# Designing a minibinder for a bacterial YhcH/YjgK/YiaL family protein

Target sequence: MIIDRTENLMKYQSMLPNLKAGLAALNALTDKKAGRYEFEGGFFMIQQGSTSPVDSGDYEAHRKYIDVQIILSGSEIVVWEDISRLTQSVPYSEEKEREMFKGPVAHTFRIEEGMSWVAFPQDAHKACKHLESQNDYLKVVMKLPVM

Starting binder: QPSKKAQKLEKALIEGKVDEAKKYWALDIKDIYDDASGPMENIYNNLRNEVVDTIDDLAKEGKSVLRGEAAEKAKEELLKVLDEFFEKKRKEEQ

Predicted complex (target, then binder):
């Protein structure tokens, strides 16, 4: 799992197929409205919402896509664990492109505006979380192909 | 650039072709639902605001024949498509 400032994402481009094209497509938007956007070699969603408690919901992981998540405003807590330390709760679904896991909350990271995080297939995560109080966020969820 | 389905939805709304707009909207809803992560209700609220804002912005900018009562009726029809999709998904998740 990678956590860094958004301006540093290109330092990881050798591990992130088509990242440059995705960032260029994002930066070309004059208005970053919620929705689904396509670019050569991937896609991203812009999502707006309110956080939920870190102990709610299951972990998720992806098999065919790498998540590059970029906080545009507000913040979130991401709960992370390696899938090898969790118990699968929902088998992999081709339709949703995800599998689900249960396990305790052990690792939490606060992602703020101007920060990004990257989840590879082994990186189980619970996104859009808070520790004590709910807050709002606007973020990008970019999907890049696993090599 | 927005997905091709989102582009076709906007074009149909500009031209006042509400039945055609409902077709592309249903496809766009499914694509976004399938690709999105996070709580289902956040996905629903984003889609709801997107379609309402699109119709209102097009009317305000004078780009669409859907204005006033016609715009409100178009919103009602597109929101019904959205509500029916998510009602079904909530039942599947139970």

All structures and effects described here are predictions from a structural model, plausible but unverified by experiment.

## The central loop and its flanking helices

Problem 1. How does the binder mutation S37K change affinity for the target?

Solution. It probably lowers it sharply. S37, in the loop between helices 2 and 3, makes a backbone hydrogen bond with target Q47. With lysine, the binder cannot be placed reliably, perhaps because the long, charged side chain does not fit.

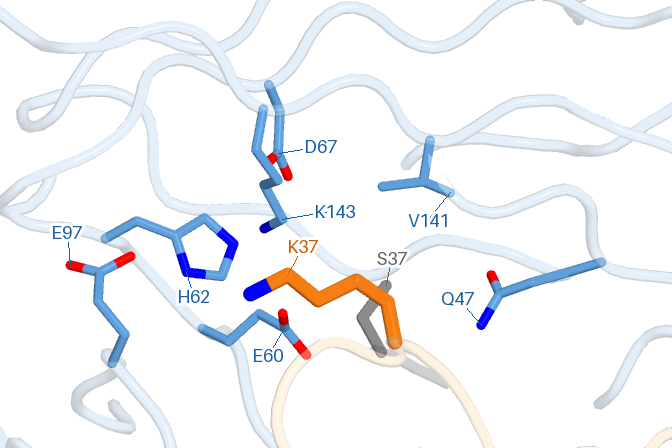
S37K laid onto the earlier pose near target Q47, E60 and K143, with the old side chain gray, the new one orange and target residues blue. Here and below, any dashes link polar atoms that lie close in one sampled model; the discussion ignores those that don't recur across predictions.

Problem 2. Is D57E an improvement or a regression over the working design?

Solution. Neither; it is predicted to perform on par. D57 in helix 3 forms a salt bridge with target K33, which the longer glutamate only grazes. The bridge seems to contribute little. D57 stays.

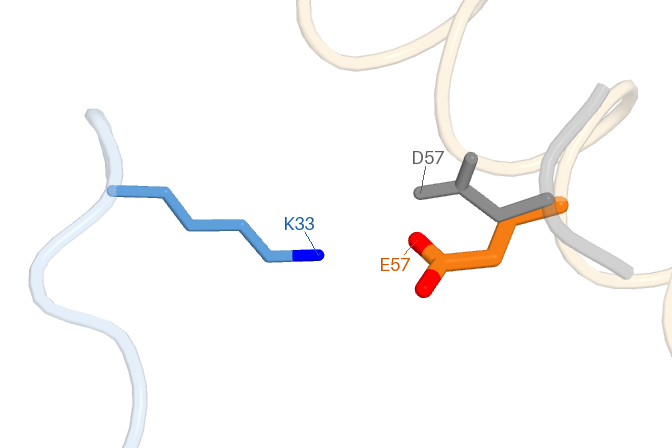
D57E beside target K33.

Problem 3. Is G38M likely to harm binding?

Solution. Yes, it is likely harmful. Loop residue G38 just brushes target E60, and methionine leaves the binding pose uncertain. The loop may need glycine's small size or backbone freedom, and G38 remains.

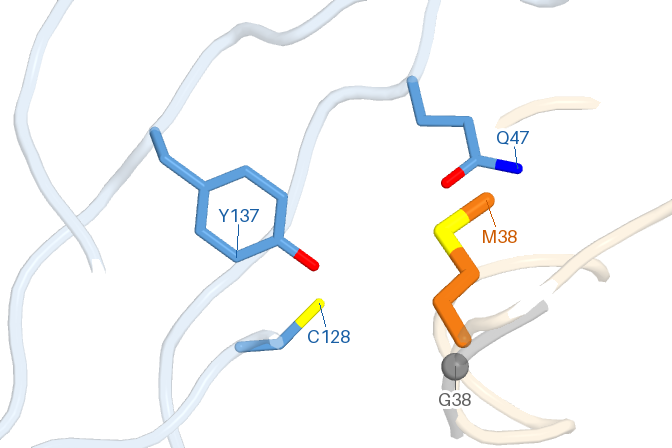
G38M with target Q47, C128 and Y137.

Problem 4. What does D34N do to affinity?

Solution. It probably raises it. D34 in helix 2 lies close to target E95, pairing two negative charges. Asparagine, similar in size but neutral, rests against E95 and presumably relieves the repulsion. D34N joins the working design.

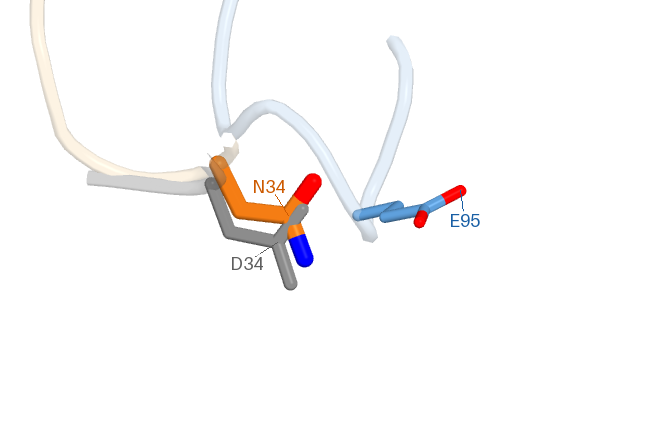
D34N beside target E95.

Problem 5. With N34 in place, is S37K an improvement or a regression?

Solution. A large predicted regression. Serine's backbone bond to target Q47 again gives way to an unreliable pose. The same result in both backgrounds suggests that lysine itself suits this site poorly.

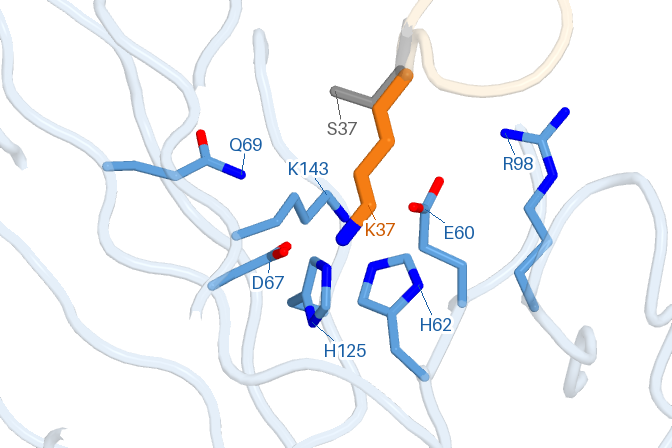
S37K laid onto the earlier pose near target E60, H62, D67 and K143.

## The N-terminus and position 35

Problem 6. Is S3P likely to hurt binding?

Solution. Yes, it probably does. S3, in the N-terminal loop, makes a backbone-to-backbone hydrogen bond with target R36 and lies against target E38. Proline only packs against R36, and binder Y33 also loses its hydrogen bond to target K96. Proline's rigid ring and missing amide hydrogen plausibly disrupt the backbone pairing. S3 stays.

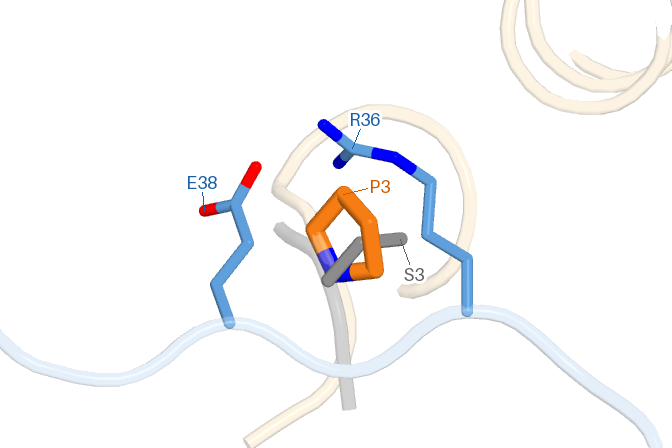
S3P with target R36 and E38.

Problem 7. How does D35N affect affinity?

Solution. It probably leaves it unchanged. D35 in helix 2 forms a salt bridge with target R36 and touches target F43 and M45. Asparagine keeps only the latter contacts. Meanwhile, binder S3 and D31 settle against R36, and binder S37 gains a hydrogen bond to target Q69. Either these compensate or the bridge is worth little. The mutation is not kept.

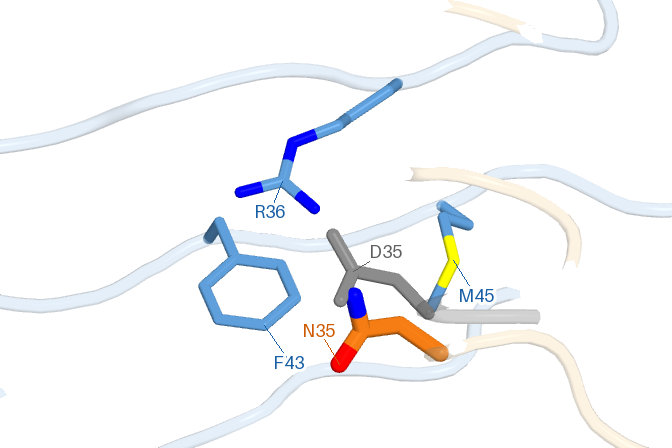
D35N with target R36, F43 and M45.

Problem 8. Does S3G improve on the working design or fall behind it?

Solution. Neither; the prediction is about level. Glycine gives up serine's contact with target E38 but preserves the backbone bond to target R36. Together with S3P, this suggests that the backbone matters more here than the side chain. Serine remains.

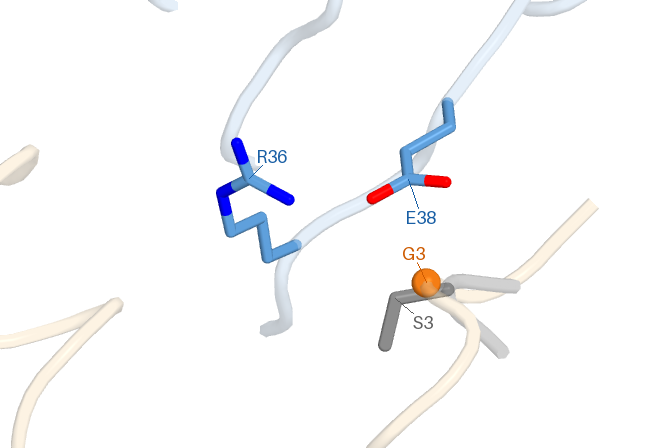
S3G with target R36 and E38.

Problem 9. Is Q1D likely to harm binding?

Solution. Yes, harm is likely. Q1 rests on target A25 and pairs with the backbone of target E38. Aspartate keeps the pairing but loses A25, and the bond between binder S3 and target R36 disappears. A shorter, negative side chain near E38 may unsettle the terminus. Q1 stays.

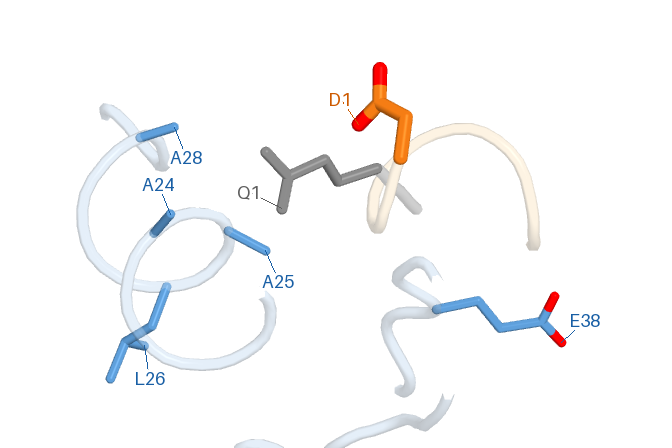
Q1D with target A25, E38 and nearby residues.

Problem 10. How does P2R change affinity?

Solution. It probably increases it. P2 hardly reaches target R36 and Y37, whereas arginine lies against Y37. Its long side chain and flat, charged tip suit an aromatic neighbor, which may explain the gain. P2R is carried forward.

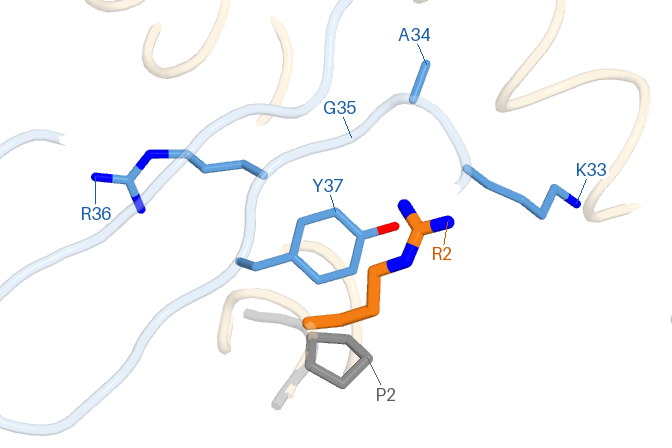
P2R beside the target stretch from K33 to Y37.

## Helix 2 and the target strand around R36

Problem 11. Is D31L an improvement or a regression?

Solution. A predicted regression. D31 in helix 2 only skims target R36. Leucine packs against it, and binder P39 gains contact with target C128. These added contacts do not explain the decline, though losing a negative charge near arginine might. D31 stays.

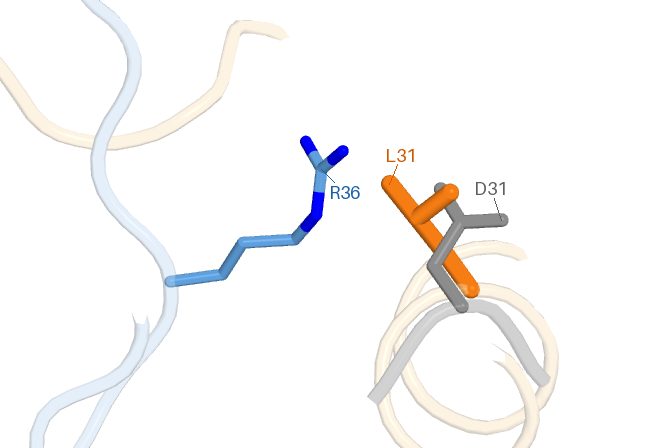
D31L beside target R36.

Problem 12. Is K30R likely to weaken binding?

Solution. No, it is likely neutral. K30 in helix 2 forms a salt bridge with target E95, while arginine finds no lasting partner on the target. This bridge, too, seems dispensable. Lysine remains.

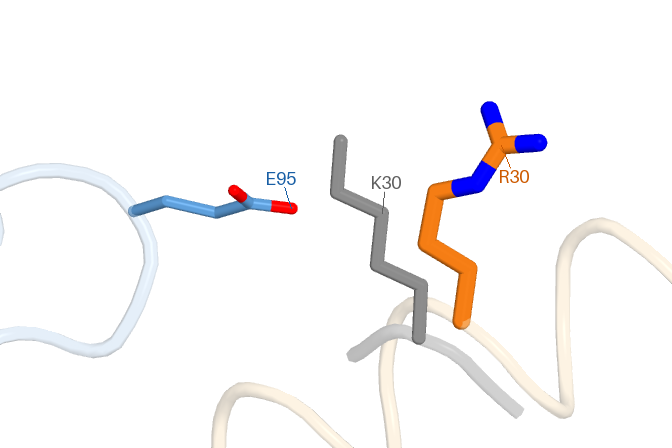
K30R beside target E95.

Problem 13. What does K4V do to affinity?

Solution. Probably very little. K4 in helix 1 makes a backbone hydrogen bond with target E38, which valine only brushes. The bond appears to add little, and the mutation is not kept.

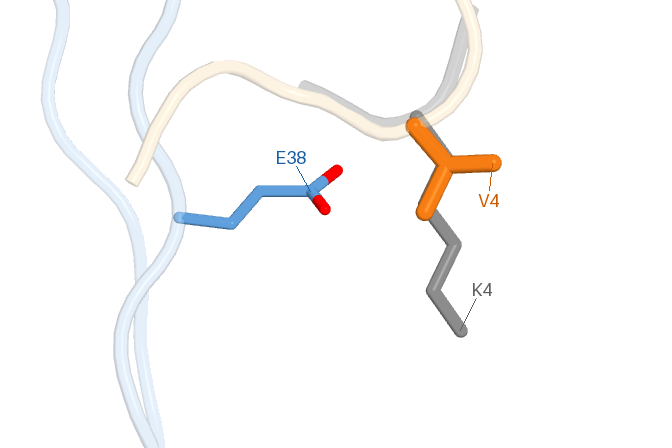
K4V beside target E38.

Problem 14. Is R2W a gain or a loss against the working design?

Solution. A predicted loss. Tryptophan keeps arginine's contact with target Y37 and adds target G35, so the contacts alone do not account for it. Arginine's charge or flexibility may matter more than bulk. R2 stays.

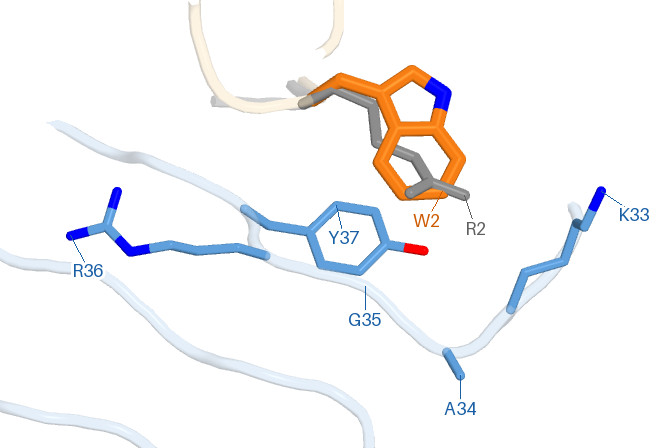
R2W with target G35, Y37 and their neighbors.

Problem 15. Is D35F likely to harm binding?

Solution. No, it is likely very beneficial. Phenylalanine gives up the salt bridge to target R36, keeps target F43 and M45, and reaches target Y65, E97 and K143. Binder D31 also packs against R36, and binder S37 against target V141. The ring appears to fill a partly hydrophobic pocket that aspartate cannot. D35F joins the working design.

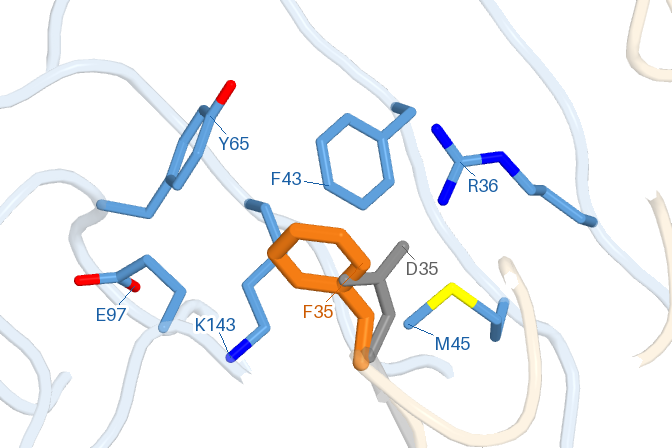
D35F among target R36, F43, M45, Y65, E97 and K143.

Problem 16. How does F35N change affinity?

Solution. It probably lowers it greatly. Asparagine still touches target F43 and M45 but loses target Y65, E97 and K143. Since asparagine and aspartate perform alike in step 7, phenylalanine's advantage seems to come from filling the pocket rather than from removing a charge. F35 stays.

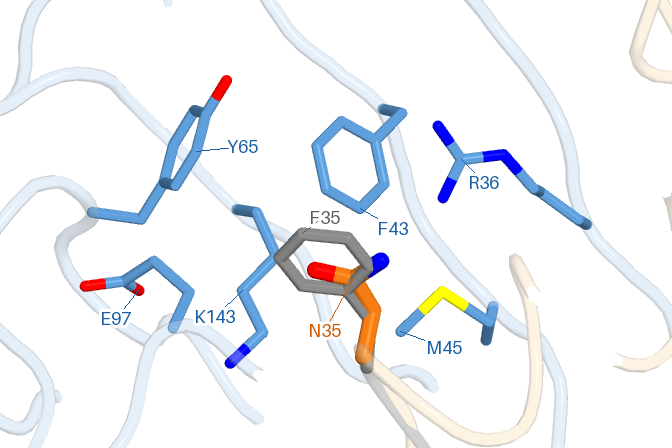
F35N among target R36, F43, M45, Y65, E97 and K143.

Problem 17. Is D28Y an improvement or a regression?

Solution. A predicted improvement. D28 in helix 2 has no stable contact with the target. Tyrosine lies against target R36 and hydrogen-bonds to its backbone, while binder N34 gains a hydrogen bond to the backbone of target E95. Tyrosine's reach and polar tip probably let it make both contacts with R36. D28Y is kept.

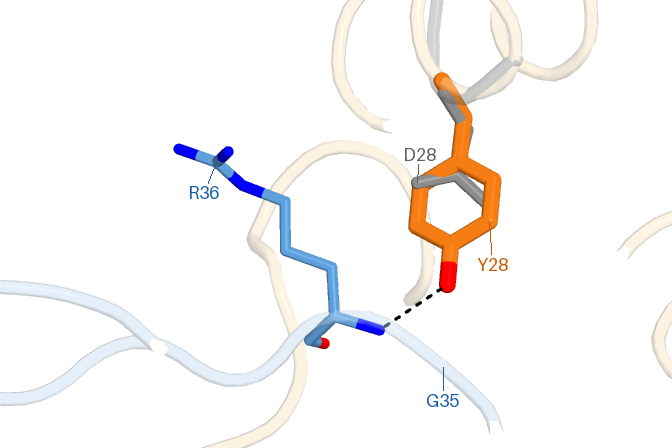
D28Y with target G35 and R36.

## The whole interface

The best design carries P2R, D28Y, D34N and D35F. It is predicted to bind far better than the starting binder, and its interface is modelled with confidence.

Final binder: QRSKKAQKLEKALIEGKVDEAKKYWALYIKDIYNFASGPMENIYNNLRNEVVDTIDDLAKEGKSVLRGEAAEKAKEELLKVLDEFFEKKRKEEQ

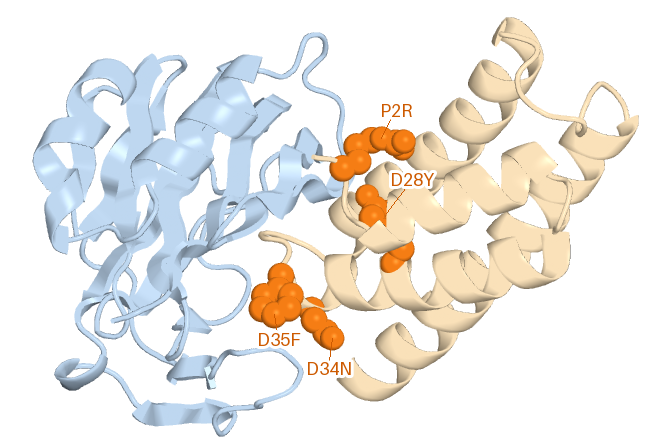
The final complex, with the target pale blue, the binder pale orange and side chains that differ from the start as orange spheres.

The predictions most strongly favor a large hydrophobic side chain at binder position 35, with phenylalanine set among target F43, M45, Y65, E97 and K143. They also favor tyrosine at 28 against target R36, neutral asparagine at 34 beside target E95, and arginine rather than proline or tryptophan at 2 against target Y37.

The modelled interface also appears to rely on binder Q1 and S3 pairing with the backbone of target E38 and R36, and on small residues at loop positions 37 and 38. Binder N42 and N46 hydrogen-bond to the backbone of target S50 and Q48, though no step tests them. The salt bridges from binder K30 and D57 seem to matter little.

The predictions argue against aspartate at binder positions 1 and 34, proline at 3, leucine at 31, small polar residues at 35, methionine at 38 and especially lysine at 37.